# Mutating a nanobody against methylated-DNA--[protein]-cysteine S-methyltransferase

The target is methylated-DNA--[protein]-cysteine S-methyltransferase from the Terrabacteria group.

Target sequence: MPPTDERIRYATTRTTLGQLLVACSDAGICAVSLGNNDAELLAGLKSRFPRAQIEPANSAMEFPVEAIATIVEEPASARPDTLSLDMRGTPFQLSVWSALTEIEPGTTITYGELARRVGRPTAVRAVARACGANPVGVLVPCHRVIGADGSLTGYASGVERKAALLEREGVR

Starting nanobody, numbered sequentially along the chain: QVQLQESGGGLVQPGGSLRLSCAASGDTSSIKRVGWYRQSPGKQRELVATINSFGIIMHVYSVKGRFTISRENAKNAWYLQMNSLKPEDTGVYYCHASLRGNRESWGQGTQVTVSS

Co-folded model of the target and the binder:
């Protein structure tokens, strides 16, 4: 497979919900993940962009990592500047992820309601898979989507982190 | 009720640029997200770019680096800057607003034609 010239830079910082990784391409933020340690997060990033040149940023302060960390820690009061996302996916995935951005902090919807909002009311499992494939956690708030019974399954960074984010948003 | 009016479409040669505008009127405080969609001849309407009320911007990959969505909150206006246009970008471009209460509004559309 031919190598790509694409360069993706990343930075990490610690939050009370674990390590936060933020990655950017030239077009914008392309990954946001919470996890246990930097090695785990970097492996996930490399798996997502296997053909990219992935490098640490020269300084964590040159990336929006602090603004995103603030959203993780204080989501009710966070007011980030305009952030451009470089989200890559099928047209269906992009429609789901775009609909996720409409879910306000402090609210939740079910996977069934999300399926209705994207015009595919019978595609609940496909919508759930698209949520799980979300590369830009926190900013694209897939943690705000829950099962019809209230269950918190299906969050890439773990159910405990999903519950904590919702609690910080005042859902509980 | 929210009304959307697009402008800025037209005929342009490949490699050219256009700037689309979407002006909103009515109950504009209910707008949660604005997007640009396009419908190419013989195809279904498809998402191009969105910006929500928190400033999160998304573009589909096929237009990445060429199209930029922006907004001017004071004027309730949204823009799509389209550069390096290709014939496959030809279509009718619609402004769409997602509103509180699972409501939505669509503009009438503006024609973009990329032809040599």
């Amino acid at each position: 497979m031919p190598p790509t010239d694409e360069r993706i830079r990343y930075a990490t910082t610690r939050t009370t919900l674990g390590q936060l990784l933020v990655a950017c391409s030239d077009a914008g933020i392309c990954a946001v993940s919470l996890g246990n340690n930097d090695a785990e997060l970097l492996a996930g990033l490399k798996s997502r962009f296997p053909r990219a040149q992935i490098e640490p940023a020269n300084s964590a302060m040159e990336f929006p990592v602090e603004a995103i960390a603030t959203i993780v820690e204080e989501p009710a009061s966070a007011r980030p500047d305009t952030l451009s996302l470089d989200m890559r996916g099928t047209p269906f995935q992009l429609s789901v992820w775009s609909a996720l951005t409409e879910i306000e902090p402090g609210t939740t919807i079910t996977y069934g309601e999300l399926a209705r909002r994207v015009g595919r009311p019978t595609a609940v499992r496909a919508v759930a898979r698209a949520c799980g494939a979300n590369p830009v956690g926190v900013l694209v708030p897939c943690h705000r989507v829950i099962g019809a019974d209230g269950s918190l399954t299906g969050y890439a960074s773990g159910v405990e982190r999903k519950a904590a984010l919702l609690e910080r948003e005042g859902v509980r | 009720q929210v009304q959307l009016q697009e402008s800025g479409g037209g005929l342009v040669q490949p490699g050219g640029s256009l700037r689309l505008s979407c002006a909103a009127s009515g109950d504009t405080s209910s707008i949660k997200r604005v997007g640009w969609y396009r419908q190419s001849p013989g195809k279904q309407r498809e998402l191009v770019a969105t910006i929500n009320s928190f400033g999160i911007i998304m573009h589909v990959y096929s237009v990445k680096g060429r199209f930029t969505i922006s907004r001017e909150n004071a004027k309730n206006a949204w823009y799509l800057q389209m550069n390096s246009l290709k014939p496959e970008d030809t279509g009718v471009y619609y402004c769409h607003a997602s509103l509180r209460g699972n409501r939505e509004s669509w503009g009438q559309g503006t024609q973009v034609t990329v032809s040599s």

All structures and outcomes here come from computing and comparing predicted complexes, not from measurements.

## Trial 1: T50S and F54Y

Both mutations are in the binder's CDR2, where T50 grazes target S98 and F54 rests on target P105. When the pair is modeled, the predicted stability of the complex is essentially unaffected, so the starting design remains the incumbent.

Binder S50 still only grazes target S98. Y54 reaches target E104 as well as P105, while binder M58 loses touch with target L85. These small changes may simply offset each other.

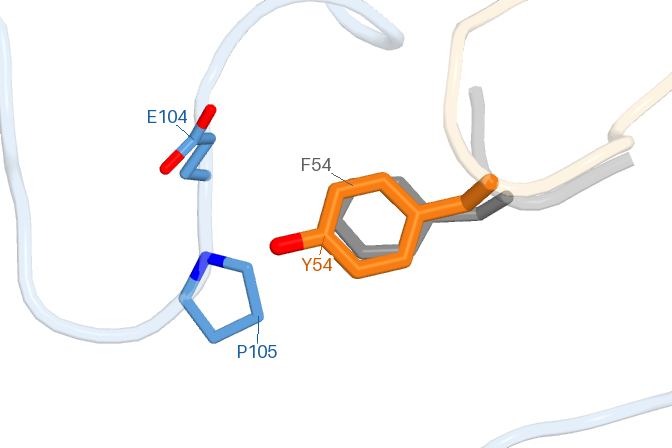
F54Y is shown with target E104 and P105, with the old side chain gray, the new one orange and the target's residues blue. In every panel, a dashed line is a polar contact in that particular model; the text counts only contacts that most of the models share.

## Trial 2: I56F

Binder I56, in CDR2, sits against target L83 and L85. Benchmarked against the incumbent, the I56F variant ranks lower for predicted binding, and isoleucine stays.

The variant has no reliable pose to read contacts from. My guess is that a rigid aromatic ring fits poorly against the two leucines.

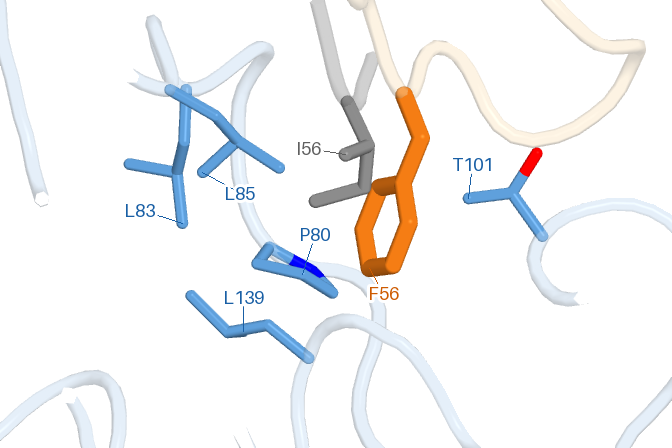
I56F is shown with target P80, L83, L85, T101 and L139.

## Trial 3: I57K

The side chain of CDR2 residue I57 leans on target T82, and its backbone hydrogen-bonds to the backbone of target L83 and L85, like a neighboring β-strand. Honestly, the I57K mutant looks like a step backward in the prediction, and it is dropped.

Its placement is uncertain. Isoleucine favors an extended backbone, so a flexible, charged lysine may support the strand pairing less well.

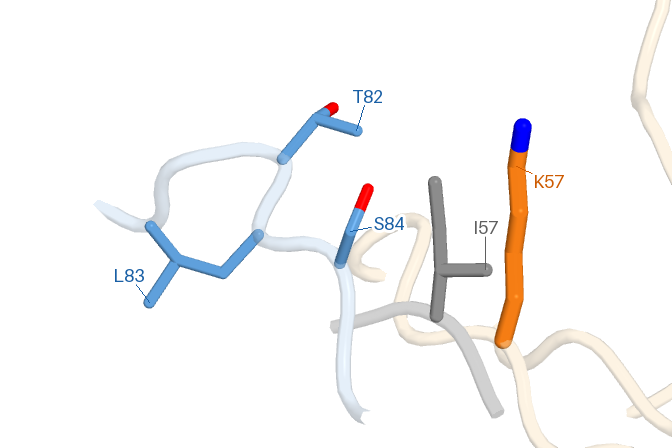
I57K is shown beside target T82, L83 and S84.

## Trial 4: N102G

Binder N102, in CDR3, hydrogen-bonds to E113 and R117 on a target helix. When N102G is modeled, the complex is predicted to be stabilized, and this variant becomes the incumbent.

G102 makes no lasting contact with the target, so the contacts don't explain the gain. Perhaps glycine lets the loop relax, and the lost hydrogen bonds were worth little in competition with water.

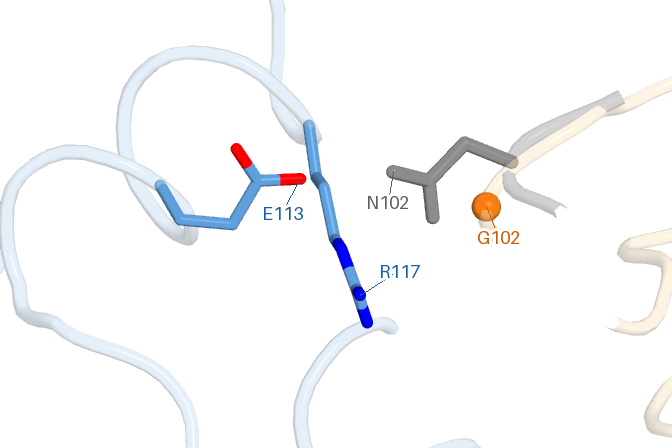
N102G is shown with target E113 and R117.

## Trial 5: I57V and M58F

Binder I57 pairs with the target strand, and its CDR2 neighbor M58 nestles among target L85, M87, W97 and S98. Against the incumbent, the double variant ranks far lower for predicted binding, and neither mutation is kept.

No dependable pose emerges. Valine removes a little packing surface, and phenylalanine may crowd a site that flexible methionine can adapt to, but this trial can't separate the two.

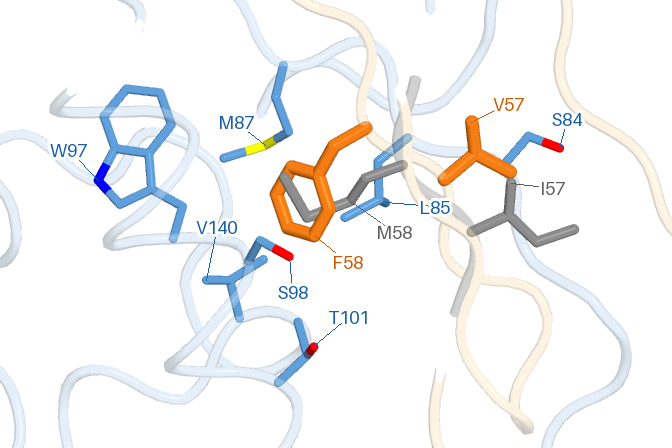
M58F and I57V are shown with target residues including S84, L85, M87, W97 and S98.

## Trial 6: N52S and F54L

In the incumbent's CDR2, N52 hydrogen-bonds to the backbone of target T101, and F54 lies against target E104 and P105. This mutant looks like a large improvement in predicted binding, and both mutations carry forward.

Binder S52 keeps the hydrogen bond and also presses against target T101, while L54 contacts only target E104. Elsewhere, binder K32 gains contact with target E102, and binder I56 with target T101. Binder R33 gives up a hydrogen bond to target S98 and its packing against target E102, though the salt bridge survives. The smaller side chains plausibly let CDR2 settle closer, but neither can take the credit alone.

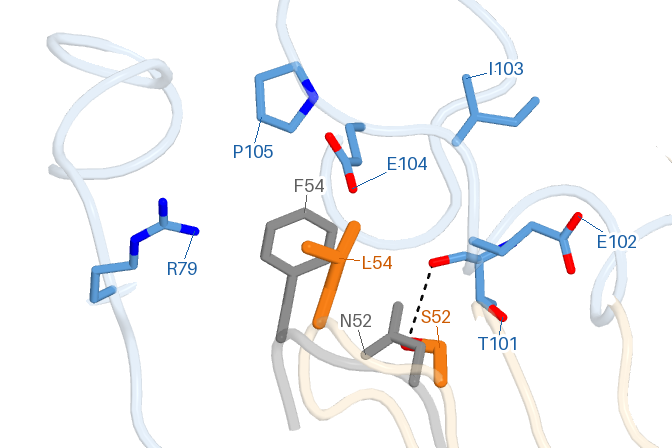
F54L and N52S are shown with target R79 and T101 through P105.

## Trial 7: S52T and M58P

Binder S52 holds target T101, and binder M58 covers the largely hydrophobic patch of target L85, M87, W97 and S98. When the two mutations are modeled, the predicted complex is strongly destabilized, so the incumbent stands.

The new contacts can't be assigned with confidence. Proline is my first suspect, since it lacks a backbone NH and could distort the adjacent strand pairing, though threonine's extra methyl may also crowd position 52.

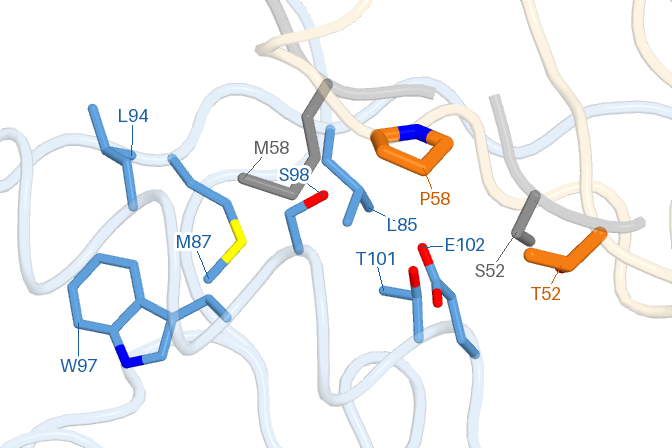
M58P and S52T are shown with target residues including L85, M87, W97, S98 and T101.

## Trial 8: R33Q

Binder R33, in CDR1, forms a salt bridge with target E102, lies against target S98 and hydrogen-bonds to that serine's backbone. Benchmarked against the incumbent, R33Q ranks far lower for predicted binding and is discarded.

Q33 keeps the backbone hydrogen bond, adds one to target T101 and touches target E102, but a neutral amide can't form the salt bridge. Binder K32 also loses its contact with target E102 and its salt bridge to target E104, and binder S52 loses its hydrogen bond to target T101. Positive charge here likely anchors the surrounding network on this acidic stretch.

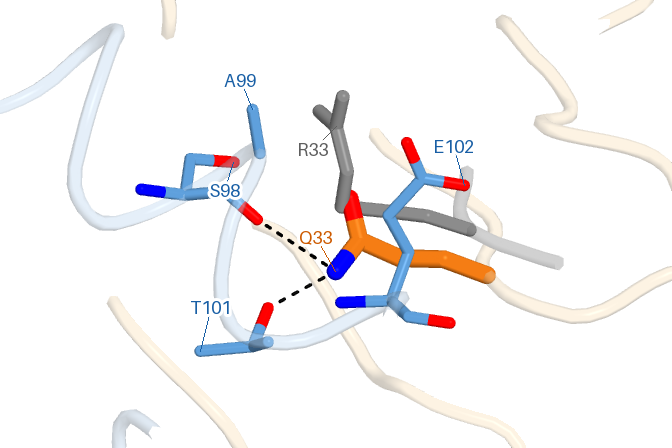
R33Q is shown with target S98, A99, T101 and E102.

## Trial 9: G55N and I57K

Both CDR2 residues pair with the target backbone, G55 with L83 and I57 with L83 and L85. Honestly, the double mutant looks like a big step backward for predicted binding, and the incumbent is unchanged.

The backbone bonds persist, and both new side chains touch target T82. Binder Y61 gains contact with target R88, but binder I56 comes off target T101 and binder M58 off target L85. The loop may be shifting at the expense of its packing. I57K alone hurt an earlier design, so it probably contributes, while the share due to G55N is unknown.

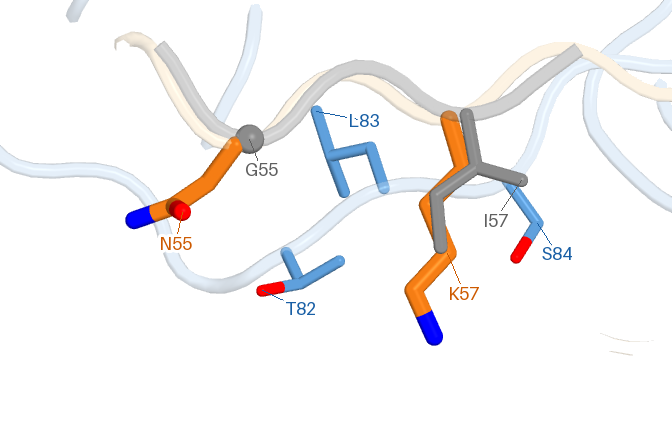
I57K and G55N are shown along target T82, L83 and S84.

## Trial 10: I57W

This time binder I57, which rests on target T82 and pairs with the strand, changes alone. When I57W is modeled, the complex is predicted to be much less stable, and isoleucine is retained.

W57 keeps its backbone bonds and touches target S84 as well as T82. However, binder G55 loses its backbone bond to target L83, and binder K32 and L54 both let go of target E104. Making room for the indole seems to cost more elsewhere than it gains locally.

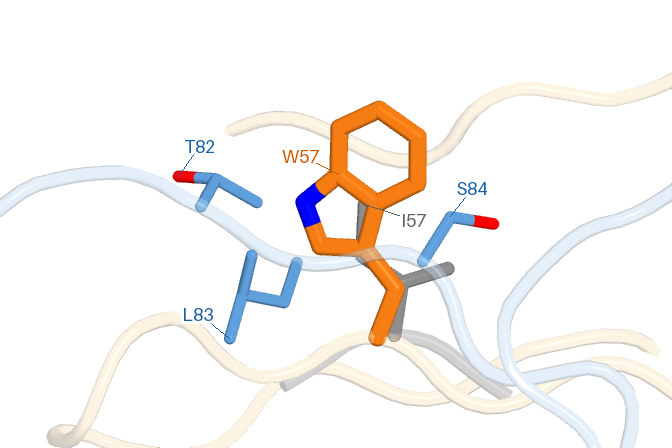
I57W is shown beside target T82, L83 and S84.

## Trial 11: M58T

Binder M58 reaches target L85, M87, W97 and S98. Compared with the incumbent, the M58T variant ranks far lower for computed binding and is set aside.

The prediction doesn't settle on a trustworthy arrangement. Threonine is probably too short and too polar to cover this greasy patch.

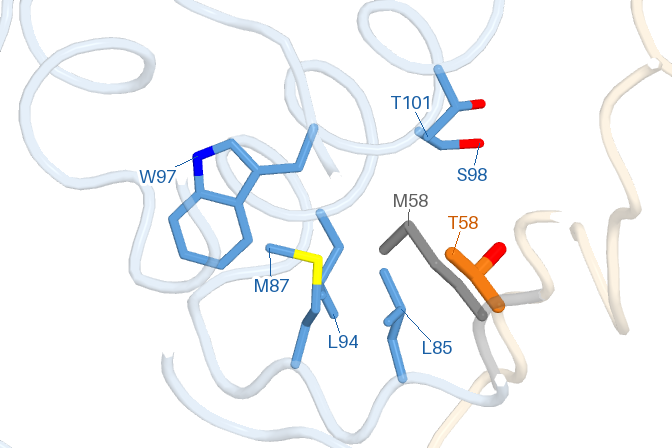
M58T is shown with target L85, M87, L94, W97, S98 and T101.

## Trial 12: S53N and M58I

In CDR2, S53 has no consistent target contact, while M58 occupies that same patch. This mutant looks like an improvement in predicted binding, and it takes over as the incumbent.

Binder N53 hydrogen-bonds to target E104. I58 keeps target L85, M87 and S98 but no longer reaches W97. The gain could come from the new hydrogen bond, from isoleucine's preference for strands, or both. Since threonine is also β-branched, branching alone doesn't seem sufficient at 58, and hydrophobic bulk likely matters.

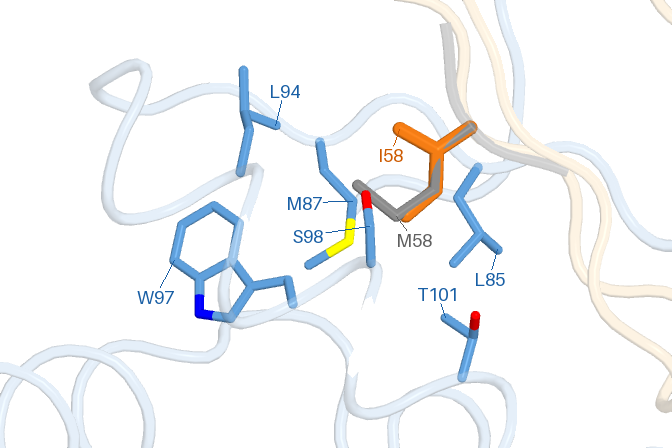
M58I is shown with target L85, M87, L94, W97, S98 and T101.

## Trial 13: S98G

The binder's own S98, in CDR3, hydrogen-bonds to target E102. When S98G is modeled, the predicted complex is destabilized, so serine stays.

G98 only brushes target E102. Binder I56 picks up target L139, but binder S52 loses its hydrogen bond to target T101, and binder L54 and I57 slip off target E104 and T82, respectively. The hydroxyl probably helps hold the whole binding face in position.

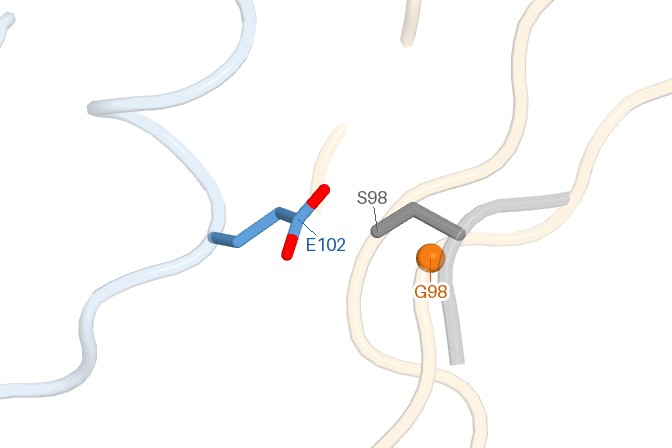
Binder S98G is shown with target E102.

## Trial 14: R33I and I57F

Binder R33 engages target S98 and E102, while binder I57 lies on target T82 and pairs with the strand. Benchmarked against the incumbent, this variant ranks far lower for predicted binding and is not kept.

The pose is too uncertain to interpret. Losing the charge at 33 and adding an aromatic ring at 57 each hurt in earlier single mutants, so both may contribute.

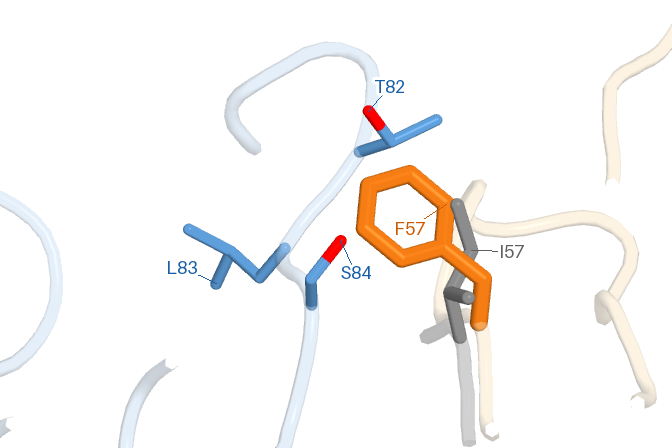
I57F is shown with target T82, L83 and S84, with the variant laid onto the earlier design's pose.

## Trial 15: R33Y and I57Y

Tyrosine replaces both binder R33, the salt-bridge partner of target E102, and binder I57 beside target T82. Honestly, the mutant looks like a large step backward in the prediction, and the incumbent holds.

Again there is no reliable placement. Tyrosine's hydroxyl presumably can't stand in for arginine's charge, and its ring may be too bulky at 57, though the effects aren't separable.

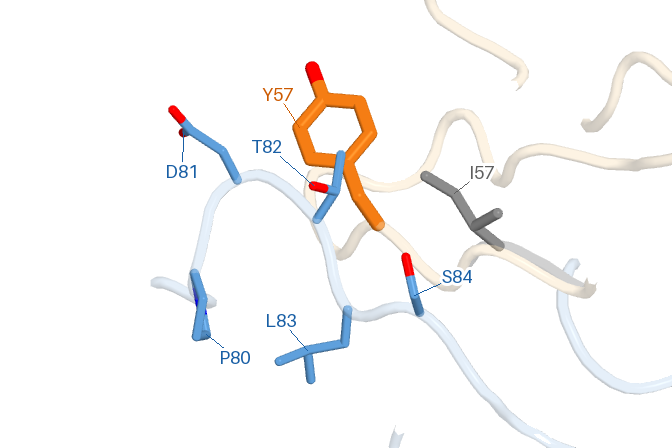
I57Y is shown with target P80 through S84, with the variant superimposed on the earlier design's pose.

## The resulting design

The best design is the one from trial 12, carrying N52S, S53N, F54L, M58I and N102G. Its predicted binding is far better than that of the starting nanobody, and its interface is modeled with confidence.

Final sequence: QVQLQESGGGLVQPGGSLRLSCAASGDTSSIKRVGWYRQSPGKQRELVATISNLGIIIHVYSVKGRFTISRENAKNAWYLQMNSLKPEDTGVYYCHASLRGGRESWGQGTQVTVSS

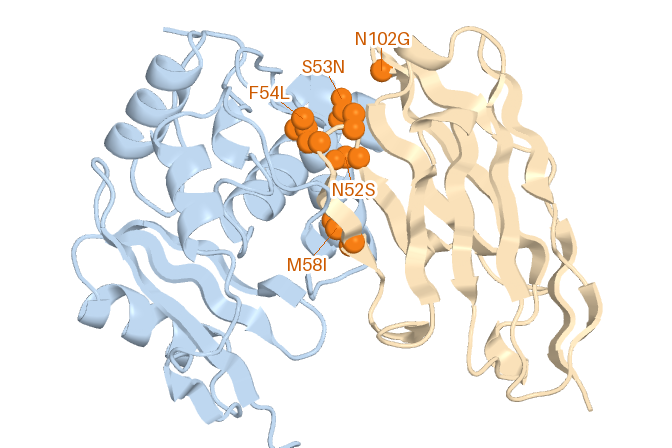
The whole final complex is shown with the target pale blue, the binder pale orange and the side chains that differ from the start as orange spheres.

## What this target wants from a binder

The predictions favor a CDR2 that pairs with the target's L83–L85 strand through the backbones of binder G55 and I57, supported by medium-sized aliphatic side chains. Isoleucine fares best among the residues tried at binder 56 and 57. At 58, isoleucine or methionine suits the patch around target L85 and M87.

They also favor positive charges and hydrogen-bond donors facing the target's glutamates: binder R33 and S98 for target E102, and binder K32 and N53 for target E104. The smaller binder pair S52 and L54, tested together, suits target T101 and E104. At binder 102, glycine is preferred to asparagine despite making no steady contact.

On the binder, the predictions argue against removing the charge at 33 or the hydroxyl at 98, and against phenylalanine at 56, lysine or aromatics at 57, and threonine at 58. Proline and phenylalanine at 58 are suspect too, though they appear only in double mutants. Be wary of any mutation that gains a local contact while loosening the strand pairing or the salt bridges.